# Packing Three Helices Against a CGNR Zinc Finger Protein

The target is the zinc finger CGNR domain-containing protein from Actinomycetes, or possibly one domain of it.

Target sequence: MVYRPELIGGQLAVDLVNTVAWRLDPARTVDRFDDLSNVEHWLLAAGVSADQAVVTRRLRDDLVAARDIAYGVLAPLAVGDRPDPAAVDALHDLIAGVVRVASVEVSPFRWRADQPGDTVRLAVWRLFEDEDLGRLRQCGDDGCGWLFLDRSKNGSRRWCSSADCGNRARARRHYQRARDGTTA

Starting minibinder: MIDLEASVDRFLDQFKKLLHAFVNGEVDDEEYHRRLSEILRPPLEDELRAIRSGEGSLAARRERARRRR

Predicted structure:
């Protein structure tokens, strides 16, 4: 089956950490970036690459490293835990590495990147620059582990809205309807 | 004389401390963004604006010139 990225995180760095599926279920865990063609599909779907750029193993490895560093901080934050100080240092070093090579915009001041790898790494900075991380959530499914920014009005979004998680929510509603119909 | 690399180094040192304070719950989201704005705004933005009006990043110019050959 052809990989079709589901970009439900609400921000590019969050979508990056979601390239590992079923993070909380070892029997189903899939790293989509093990396949270089999936990296290409993801970059195109995310709007990072407008052309059919050649995805090298080095580019994939750089994205995986950035993903794993970001996840080490974002996953604890999404559930109200504190990340390890070493994970925070790694995140800072990732951001430092990209801003030292980035271009600079003025009015307003912003770093900018032109290459796909740098654009994705800079998205980690953008998340901490622009977003309210108090809205960062982990999907309510026991096995999913995907993260998203909850921008709903009431802060009520509990699931990542992937097709698989949507199917489970649909199944739960069918079960509850059956119980309601048989109440004594 | 304005030194872009020194300005970025100062920002990154200040950001590291703020980042740790934020993820440890020592500052909330509002205070985090307020302090981040302070780190970014007066010293760094003004220094980078002055550099841009003169020359801009030397590394970026060298990279662009190299790519055109």
């Amino acid at each position: 089956m052809v990989y079709r990225p589901e970009l439900i995180g609400g921000q590019l760095a969050v979508d990056l950490v979601n390239t590992v599926a079923w993070r909380l279920d070892p029997a189903r865990t899939v790293d989509r970036f093990d396949d270089l063609s999936n990296v290409e599909h993801w970059l195109l779907a995310a709007g990072v690459s407008a052309d059919q750029a050649v995805v090298t193993r080095r580019l994939r490895d750089d994205l995986v490293a950035a993903r794993d560093i970001a996840y080490g901080v974002l996953a604890p934050l999404a559930v109200g835990d504190r990340p390890d100080p070493a994970a925070v240092d790694a995140l800072h070093d990732l951001i430092a590495g990209v801003v030292r090579v980035a271009s600079v915009e003025v009015s307003p001041f912003r770093w900018r990147a032109d290459q796909p790898g740098d654009t994705v790494r800079l998205a980690v900075w953008r998340l901490f620059e622009d977003e309210d991380l108090g809205r960062l959530r982990q999907c309510g499914d026991d096995g999913c582990g995907w993260l998203f920014l909850d921008r709903s009005k009431n802060g009520s979004r509990r699931w990542c809205s992937s097709a698989d998680c949507g199917n489970r929510a649909r199944a739960r509603r069918h079960y509850q309807r059956a119980r309601d119909g048989t109440t004594a | 004389m304005i030194d872009l690399e020194a300005s970025v180094d100062r920002f990154l040192d200040q950001f590291k401390k703020l980042l740790h304070a934020f993820v440890n719950g020592e500052v909330d989201d509002e205070e985090y963004h307020r302090r981040l704005s302070e780190i970014l705004r007066p010293p760094l933005e003004d220094e980078l604006r002055a550099i841009r009006s003169g020359e801009g990043s030397l590394a970026a110019r060298r990279e662009r010139a190299r790519r055109r050959r």

Every structure and every effect described here comes from a prediction model; nobody has measured binding.

## Helices 1 and 2 over the target's helical face

Round 1 makes four mutations to the starting design, which serves as the baseline: leucine 12 to valine, leucine 19 to arginine, leucine 36 to histidine and arginine 52 to lysine. The calculation strongly disfavors the set, and the baseline stands. In that baseline, binder Leu19 packs on target Val88, Leu91, His92 and Phe128, while Leu36 packs on Trp125. Leu12 lies against Ala96 and Val99, and its backbone hydrogen-bonds to His92; Arg52 rests on Val106. The variant has no reliable predicted placement, so its new contacts cannot be read. Putting a charge at 19 and a polar ring at 36, both in nonpolar surroundings, is a plausible cause, but the four mutations are not separated.

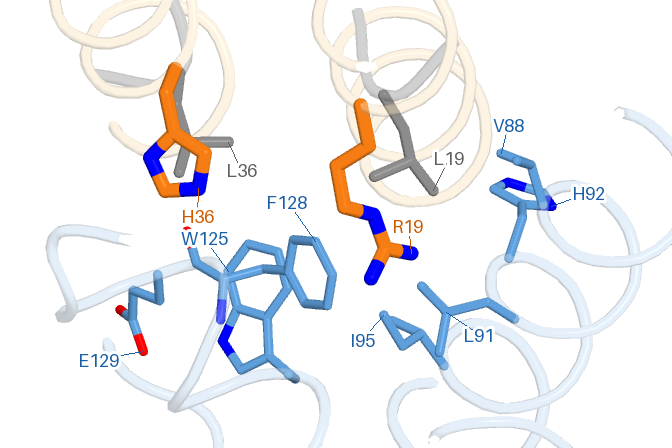
Leucine 19 to arginine and leucine 36 to histidine, laid onto the earlier pose, near target Val88, Leu91, Phe128 and Trp125; old side chains are gray, new ones orange and target residues blue. In every panel, a dashed line is a polar contact in that particular model; the text goes by what most predictions agree on, which may be fewer bonds.

Round 2 changes two positions on helix 1: valine 8 to methionine and phenylalanine 22 to tyrosine. The pair outperforms the baseline in silico and becomes the new baseline. Val8 only grazes target Arg100, whereas Met8 packs on Val99, Arg100 and Trp111. Tyr22 keeps Phe22's contact with Leu133, adds Phe128, and hydrogen-bonds to the backbone of Leu133. Nearby, binder Asp29 now packs on Asp132, His33 hydrogen-bonds to Asp132 and Leu44 reaches Arg110, though Leu12 leaves Val99. Longer reach at 8 and an added hydroxyl at 22 probably both help, but neither is tested alone.

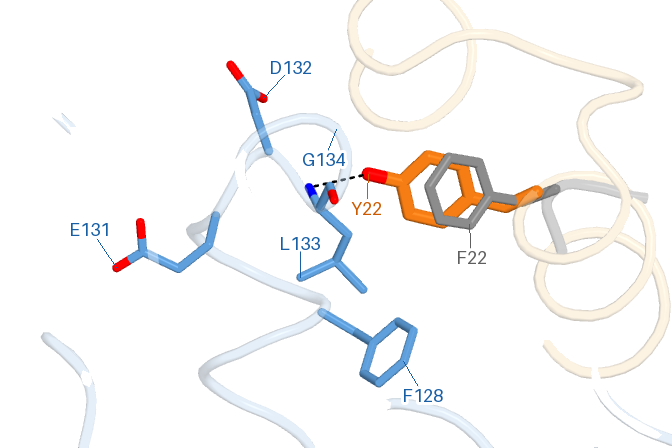
Phenylalanine 22 to tyrosine, beside target Phe128 and Leu133.

## The strand side and the Pro85 edge

Round 3 brings serine 37 to arginine and glutamate 47 to glutamine, both on helix 2. Predicted affinity stays level, and the baseline is kept. Neither Ser37 nor Arg37 holds a steady contact with the target. Glu47 packs on Val104, in a target strand, and Gln47 does the same. The unchanged contacts fit the unchanged result.

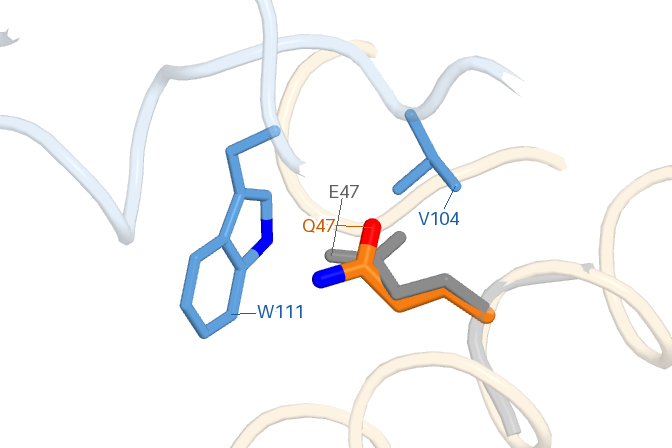
Glutamate 47 to glutamine, near target Val104 and Trp111.

Round 4 pairs histidine 20 to tyrosine, on helix 1, with leucine 58 to phenylalanine, on helix 3. By the score the variant is neither superior nor inferior, so the baseline remains. His20 packs on target Pro85 and Val88 and hydrogen-bonds to Asp89; Tyr20 keeps all of this and adds a hydrogen bond to the backbone of Pro85. Phe58 packs on Arg100, as Leu58 does. Binder Asp29 also gains a hydrogen bond to the backbone of Leu133, and Glu47 one to Trp111. Why these additions bring no predicted gain is not evident from the contacts.

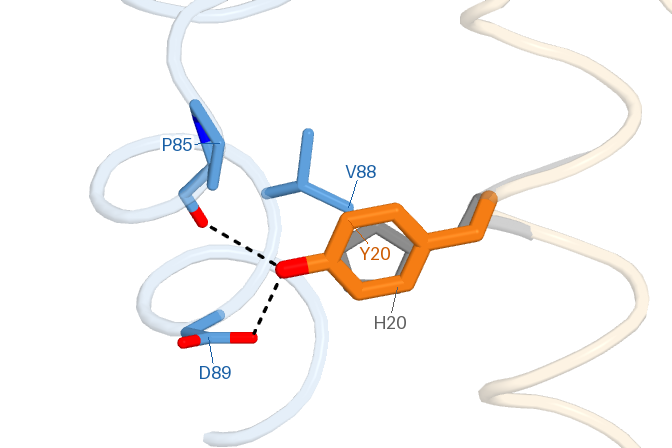
Histidine 20 to tyrosine, near target Pro85, Val88 and Asp89.

## Aromatic and aliphatic contacts in the core

Round 5 introduces phenylalanine 11 to tyrosine, lysine 16 to glutamine, valine 23 to tryptophan and leucine 36 to tryptophan. Together they are computed to be highly unfavorable, leaving the baseline in place. There, Phe11 packs on target Trp111 and Trp125, and Leu36 also meets Trp125. Lys16 forms a salt bridge with Asp89 and packs on His92, while Val23 fits against Leu77, Pro83 and Val88. The model gives the variant no trustworthy position, which hides its new contacts. Two bulky tryptophans may be hard to accommodate, but the shared result does not single them out.

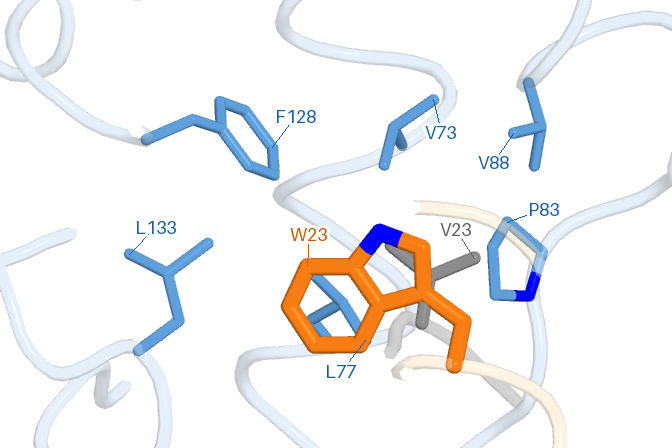
Valine 23 to tryptophan, laid onto the earlier pose, near target Leu77, Pro83 and Val88.

Round 6 alters helix 2 through histidine 33 to tyrosine and leucine 36 to isoleucine. The variant underperforms in silico, and the baseline stays. His33 packs on target Asp130 and hydrogen-bonds to Asp132 and to the backbone of Glu131; Tyr33 merely grazes Glu129. Ile36 has only light contact with Trp125 and Glu129. Binder Arg41 gains a salt bridge with Glu129, Leu12 regains Val99 and Leu48 meets Val104. Against that, Phe11 leaves Trp111, Leu19 leaves His92 and Tyr22 leaves Phe128. Losing His33's polar contacts may explain part of the decline.

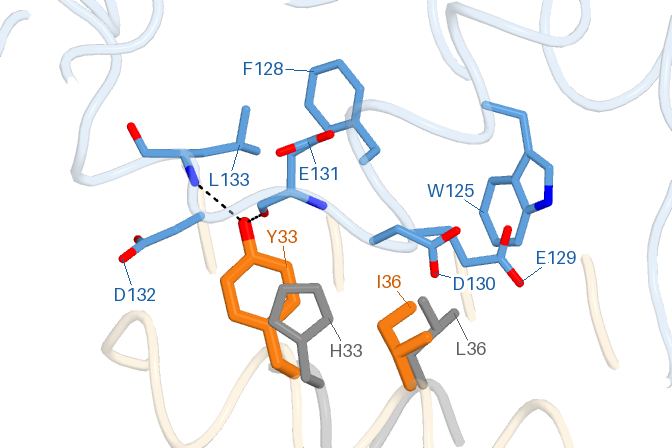
Histidine 33 to tyrosine and leucine 36 to isoleucine, near target Trp125, Glu129, Asp130, Glu131 and Asp132.

Round 7 returns to helix 1 with phenylalanine 11 to tyrosine and valine 23 to isoleucine. Predicted affinity falls sharply, so the baseline is retained. Tyr11 loses target Trp111 and only brushes Trp125. Ile23, by contrast, keeps Leu77, Pro83 and Val88 and adds Val73 and Phe128, while binder Arg62 gains a hydrogen bond to the backbone of Arg100. The contacts point to position 11, where a polar hydroxyl may suit the aromatic surroundings poorly.

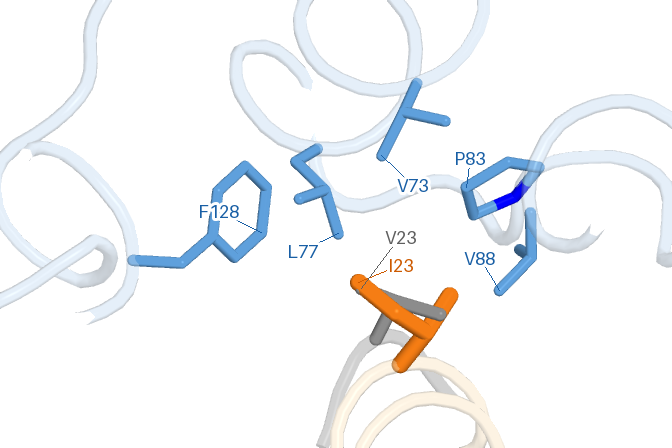
Valine 23 to isoleucine, near target Val73, Leu77, Pro83, Val88 and Phe128.

Round 8 combines phenylalanine 15 to methionine with glutamate 47 to isoleucine. This pair is inferior by the score, and the baseline holds. Phe15 packs on target Ile95 and Trp125; Met15 keeps only Trp125. Ile47 retains Val104 and adds Phe109, and binder Ile51 reaches Val106. Elsewhere, Glu5 loses its salt bridge with Arg100, Met8 leaves Arg100 and Phe11 leaves Trp111. Losing the aromatic ring at 15 is a likely contributor, though Ile47 cannot be cleared.

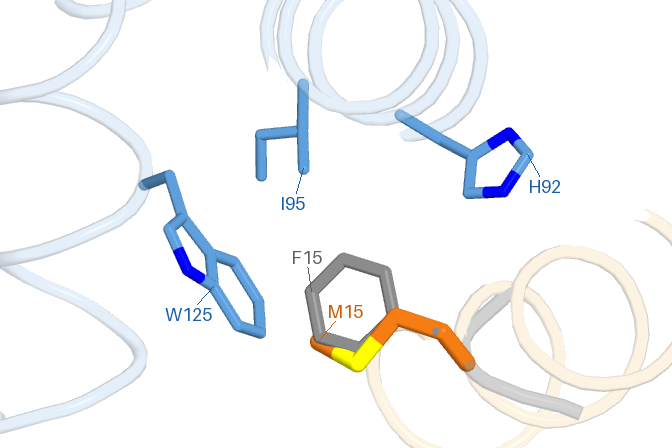
Phenylalanine 15 to methionine, near target Ile95 and Trp125.

Round 9 tries phenylalanine 15 to tyrosine alongside leucine 58 to aspartate. The calculation finds no meaningful difference, and the baseline continues. Tyr15 still packs on target Ile95 and Trp125. Asp58 has no lasting contact, whereas Leu58 packs on Arg100. Binder Arg62 also moves away from Arg100, ending both its packing and a nearness of like charges. Tyrosine's aromatic ring probably preserves what matters at 15.

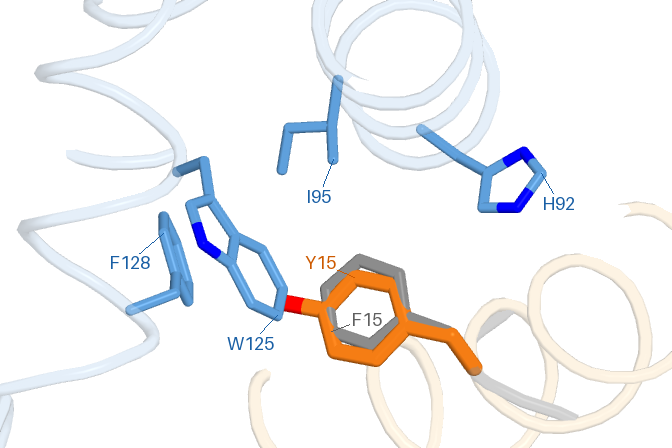
Phenylalanine 15 to tyrosine, near target Ile95 and Trp125.

## Outer positions and the turn near Asp132

Round 10 carries aspartate 28 to serine, glutamate 47 to glutamine, serine 57 to glycine and arginine 61 to glutamine. The combination is favored by the calculation and replaces the baseline. Residues 28, 57 and 61 have no steady contact with the target before or after. Gln47 packs on Val104, just as Glu47 does. The contacts therefore do not explain the gain, and no single mutation can claim it; Gln47 also appeared in round 3, where the result was level.

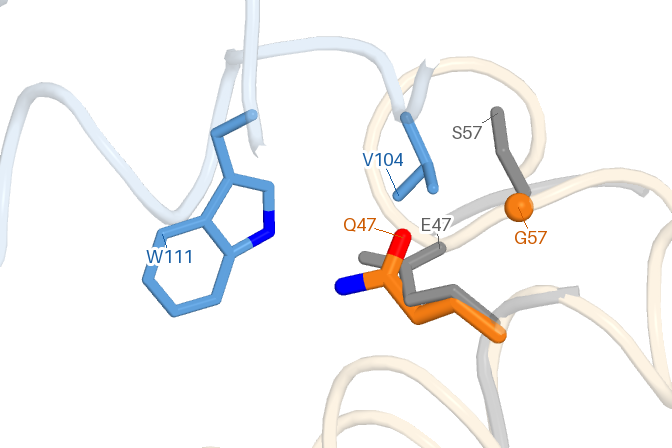
Glutamate 47 to glutamine and serine 57 to glycine, with target Val104 and Trp111.

Round 11 applies phenylalanine 15 to tyrosine, aspartate 29 to arginine, leucine 40 to tyrosine and leucine 44 to tryptophan. The set is far inferior by the score, and the round 10 baseline stands. Tyr15 loses target His92 but keeps Ile95 and Trp125. Arg29 exchanges a like-charge clash with Asp132 for a salt bridge. Tyr40 gives up Trp111, keeps Trp125 and hydrogen-bonds to Glu129. Trp44 retains only Phe109, losing Val104, Arg110 and Trp111. Binder Phe11 also leaves Trp111, and Tyr22 loses both Phe128 and its hydrogen bond to Leu133, while Arg62 gains one to the backbone of Arg100. Reduced packing around Trp111 may outweigh the new polar contacts.

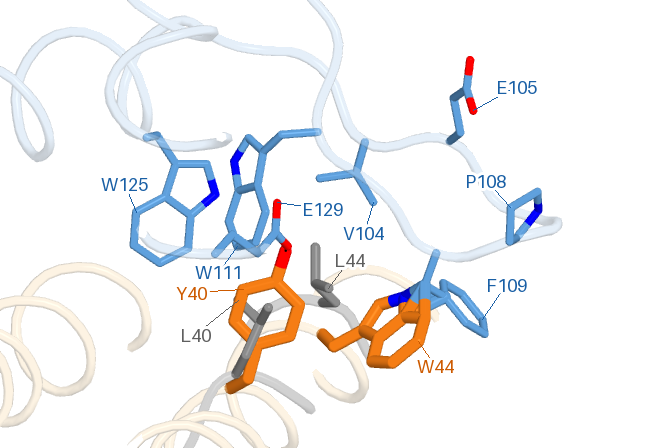
Leucine 44 to tryptophan and leucine 40 to tyrosine, near target Val104, Phe109, Trp111, Trp125 and Glu129.

## The nonpolar center and its polar border

Round 12 has two mutations, leucine 19 to aspartate and tyrosine 32 to isoleucine. They are strongly disfavored in silico, so the baseline does not change. Leu19 sits among target Val88, Leu91, His92 and Phe128. Tyr32, on helix 2, packs on Phe128 and hydrogen-bonds to its backbone. The variant cannot be placed with confidence, and its contacts remain unknown. A negative charge in Leu19's largely nonpolar site is a probable cause, though losing Tyr32 may matter too.

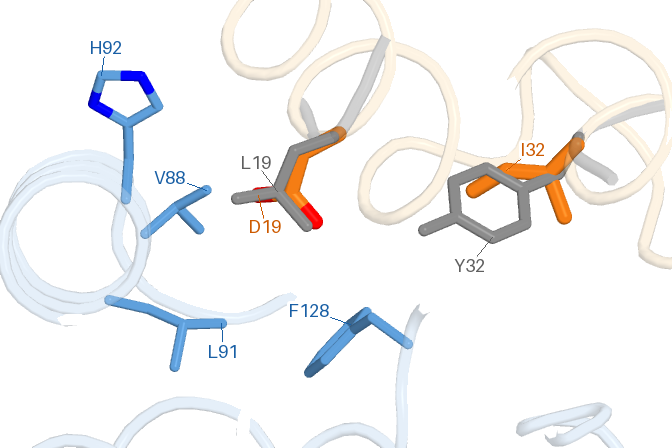
Leucine 19 to aspartate and tyrosine 32 to isoleucine, laid onto the earlier pose, near target Val88, Leu91, His92 and Phe128.

Round 13 tests phenylalanine 11 to leucine, leucine 19 to phenylalanine, isoleucine 51 to methionine and arginine 62 to asparagine. Predicted affinity drops, and the baseline is kept. Leu11 holds target Trp111 but loses Trp125. Phe19 keeps all of Leu19's contacts and adds Ile95. Met51 packs on Val106, where Ile51 barely reached Val104; Asn62 loses Arg62's contact with Arg100. Binder Val23 gains Val73 and Phe128, and Leu40 gains Phe109. However, Leu12's backbone hydrogen bond to His92 and Lys16's salt bridge with Asp89 disappear, and His20 leaves Pro85. These losses may outweigh the extra packing.

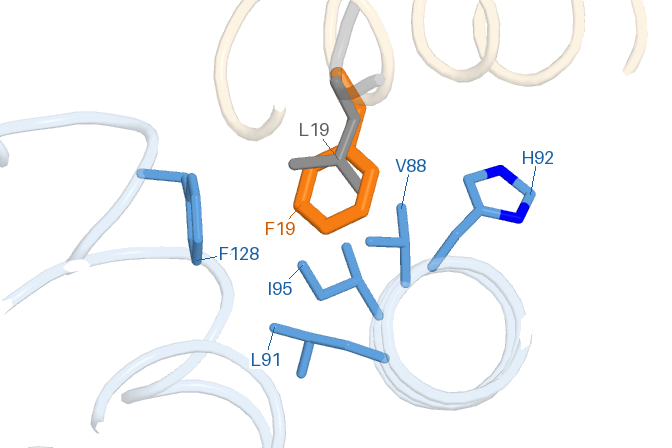
Leucine 19 to phenylalanine, near target Val88, Leu91, His92, Ile95 and Phe128.

Round 14 substitutes histidine 20 to aspartate, tyrosine 22 to glutamine, aspartate 29 to glutamate and leucine 58 to asparagine. The score is essentially unchanged, and so is the baseline. Asp20 merely touches target Val88, and Gln22 grazes Phe128 and Leu133 without Tyr22's hydrogen bond. Glu29 still faces like-charged Asp132, but also packs on Leu133 and hydrogen-bonds to its backbone instead of Gly134's. Asn58 swaps packing on Arg100 for a hydrogen bond to the backbone of Val101. Binder Lys16 now packs on Asp89, and Leu36 and Leu40 on Glu129; Leu19 leaves His92, Leu44 leaves Val104 and His33 loses its bond to Asp132. The contacts do not show clearly why the balance is level.

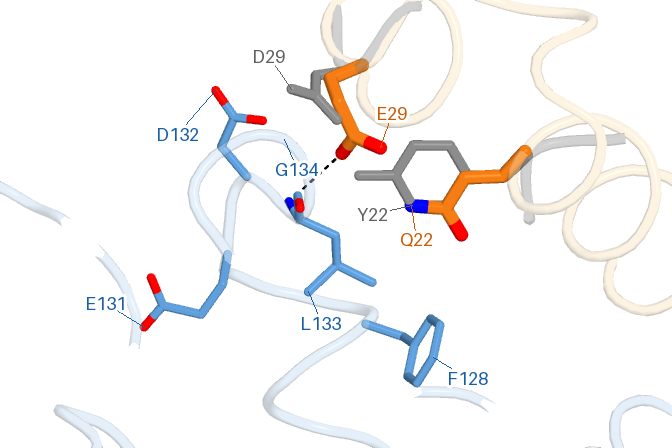
Aspartate 29 to glutamate and tyrosine 22 to glutamine, near target Phe128, Asp132, Leu133 and Gly134.

Round 15 includes lysine 16 to glutamine, leucine 40 to phenylalanine, leucine 48 to phenylalanine and arginine 62 to glutamine. The group is computed to be unfavorable, and the baseline persists. Gln16 replaces the salt bridge to target Asp89 with a hydrogen bond, still packing on His92. Phe40 keeps Trp111 and Trp125 and adds Glu129; Phe48 keeps Phe109 and adds Val106. Gln62 has no steady contact, and binder Ala59 leaves Val101. The weaker charge pairing at 16 is one possible cost, not an isolated one.

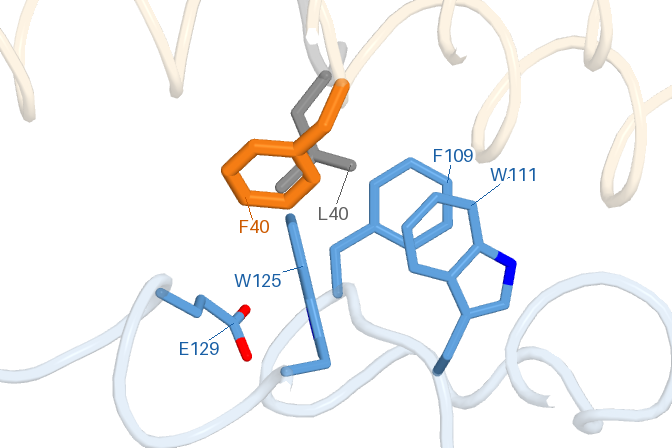
Leucine 40 to phenylalanine, near target Trp111, Trp125 and Glu129.

Round 16 joins aspartate 29 to tyrosine with leucine 36 to isoleucine. The variant matches the baseline in silico and does not replace it. Tyr29 packs on target Glu131 and Asp132, removing a like charge but also the hydrogen bond to the backbone of Gly134. Ile36 packs on Trp125, as Leu36 does. Binder Tyr22 leaves Phe128, while His33 leaves Asp130 and loses its hydrogen bond to the backbone of Glu129. Relief from charge repulsion may offset the lost contacts.

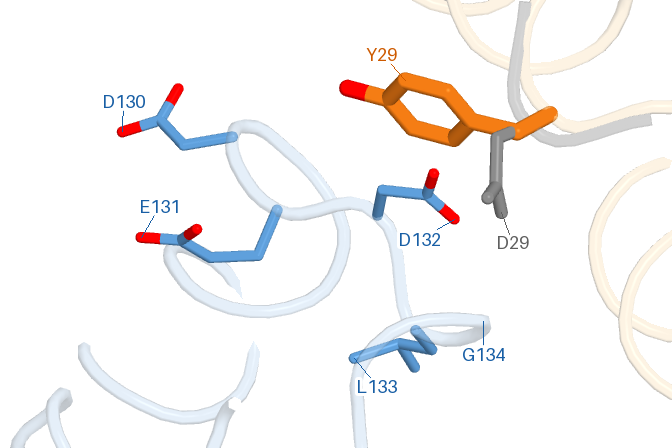
Aspartate 29 to tyrosine, near target Glu131, Asp132 and Gly134.

Round 17 consists of valine 23 to phenylalanine and glutamate 45 to tyrosine. The calculation disfavors the pair by a wide margin, and the baseline remains. Phe23 keeps target Leu77, Pro83 and Val88 and adds Val73, Leu91 and Phe128. Tyr45 still packs on Phe109. Yet binder Phe11 leaves Trp111, Phe15 leaves His92 and Leu19 leaves Val88. The bulk of Phe23 may disturb its neighbors, so that more contact at one position costs contact at others.

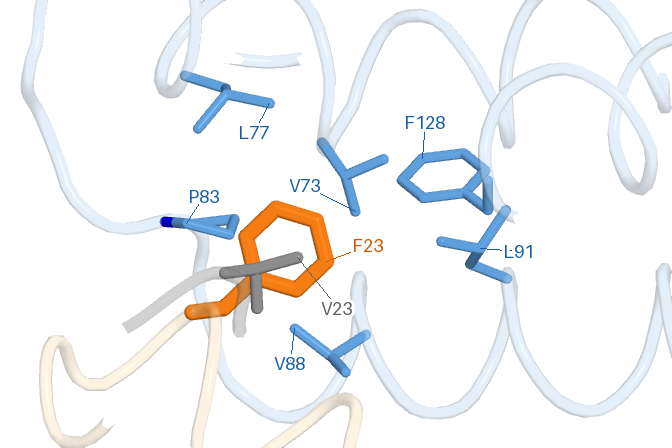
Valine 23 to phenylalanine, near target Val73, Leu77, Pro83, Val88, Leu91 and Phe128.

Round 18 holds tyrosine 22 to methionine and valine 23 to isoleucine. Predicted affinity is about equal, and the baseline is not replaced. Met22 keeps target Phe128 but loses Leu133 and the hydrogen bond to its backbone. Ile23 keeps Pro83 and Val88 without Leu77. Binder Leu36 gains Glu129, Leu19 leaves Leu91 and His92, and Asp29 loses its bond to Gly134. Since Ile23 is tolerated here, the steep fall in round 7 more likely stems from Tyr11.

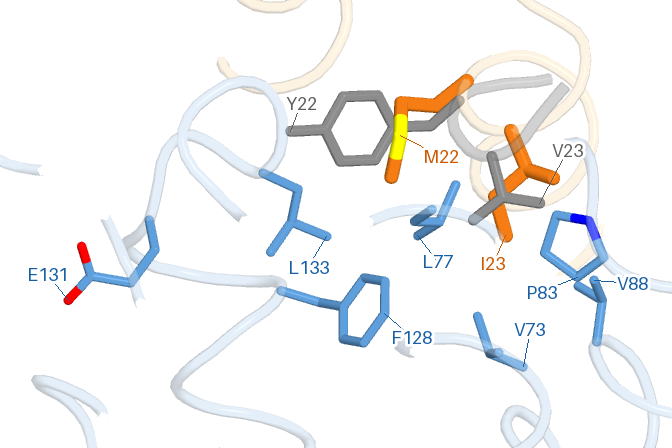
Valine 23 to isoleucine and tyrosine 22 to methionine, near target Pro83, Val88, Phe128 and Leu133.

## The complete interface

The best design overall is the baseline set in round 10, predicted to be superior to the starting design. It carries methionine 8, tyrosine 22, serine 28, glutamine 47, glycine 57 and glutamine 61.

Final sequence: MIDLEASMDRFLDQFKKLLHAYVNGEVSDEEYHRRLSEILRPPLEDQLRAIRSGEGGLAAQRERARRRR

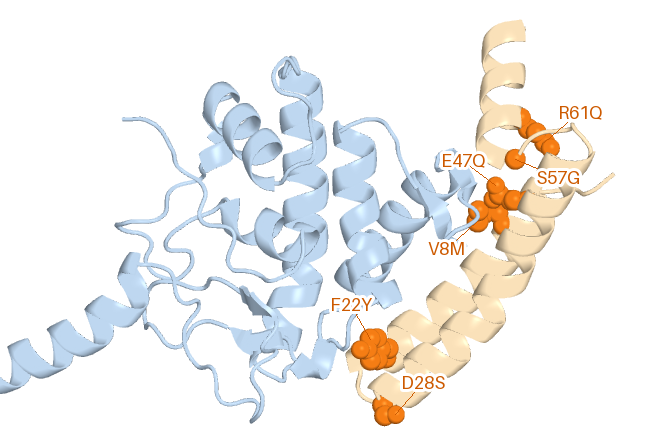
The whole final complex, with the target pale blue, the binder pale orange and the side chains that differ from the start shown as orange spheres.

## What this target wants from a binder

The predictions favor a nonpolar center with aromatic side chains at its heart. Phenylalanine suits position 11, against target Trp111 and Trp125; tyrosine and leucine there appear only in losing combinations. Position 15 seems to want an aromatic ring, with tyrosine tolerated in one pair. Position 19 favors leucine against Val88, Leu91, His92 and Phe128, and both variants that place a charge there fall far behind.

Size matters as much as polarity. Position 23 favors valine, or isoleucine at no clear gain, while phenylalanine and tryptophan occur only in steeply losing sets. Leucine or isoleucine can serve at 36, beside Trp125. Leucines at 40 and 44 remain the safest choices near Trp111, although their replacements were never tested singly.

Around this center, the predictions favor specific polar partners: lysine 16 for Asp89, histidine 33 for the acidic stretch from Glu129 to Asp132, and tyrosine 32 for the backbone of Phe128. Support for each is shared with other mutations. Methionine 8 and tyrosine 22 arrive together in a winning pair, but position 22 also tolerates glutamine and methionine in level combinations. Positions 20, 29 and 58 likewise accept varied side chains, though arginine 29 is seen only in a heavily losing set.

The outer changes at 28, 47, 57 and 61 help as a group for reasons the contacts do not reveal. What the predictions advise against is charge in the nonpolar center, excess bulk at 23, and trusting a new contact without checking what its neighbors lose.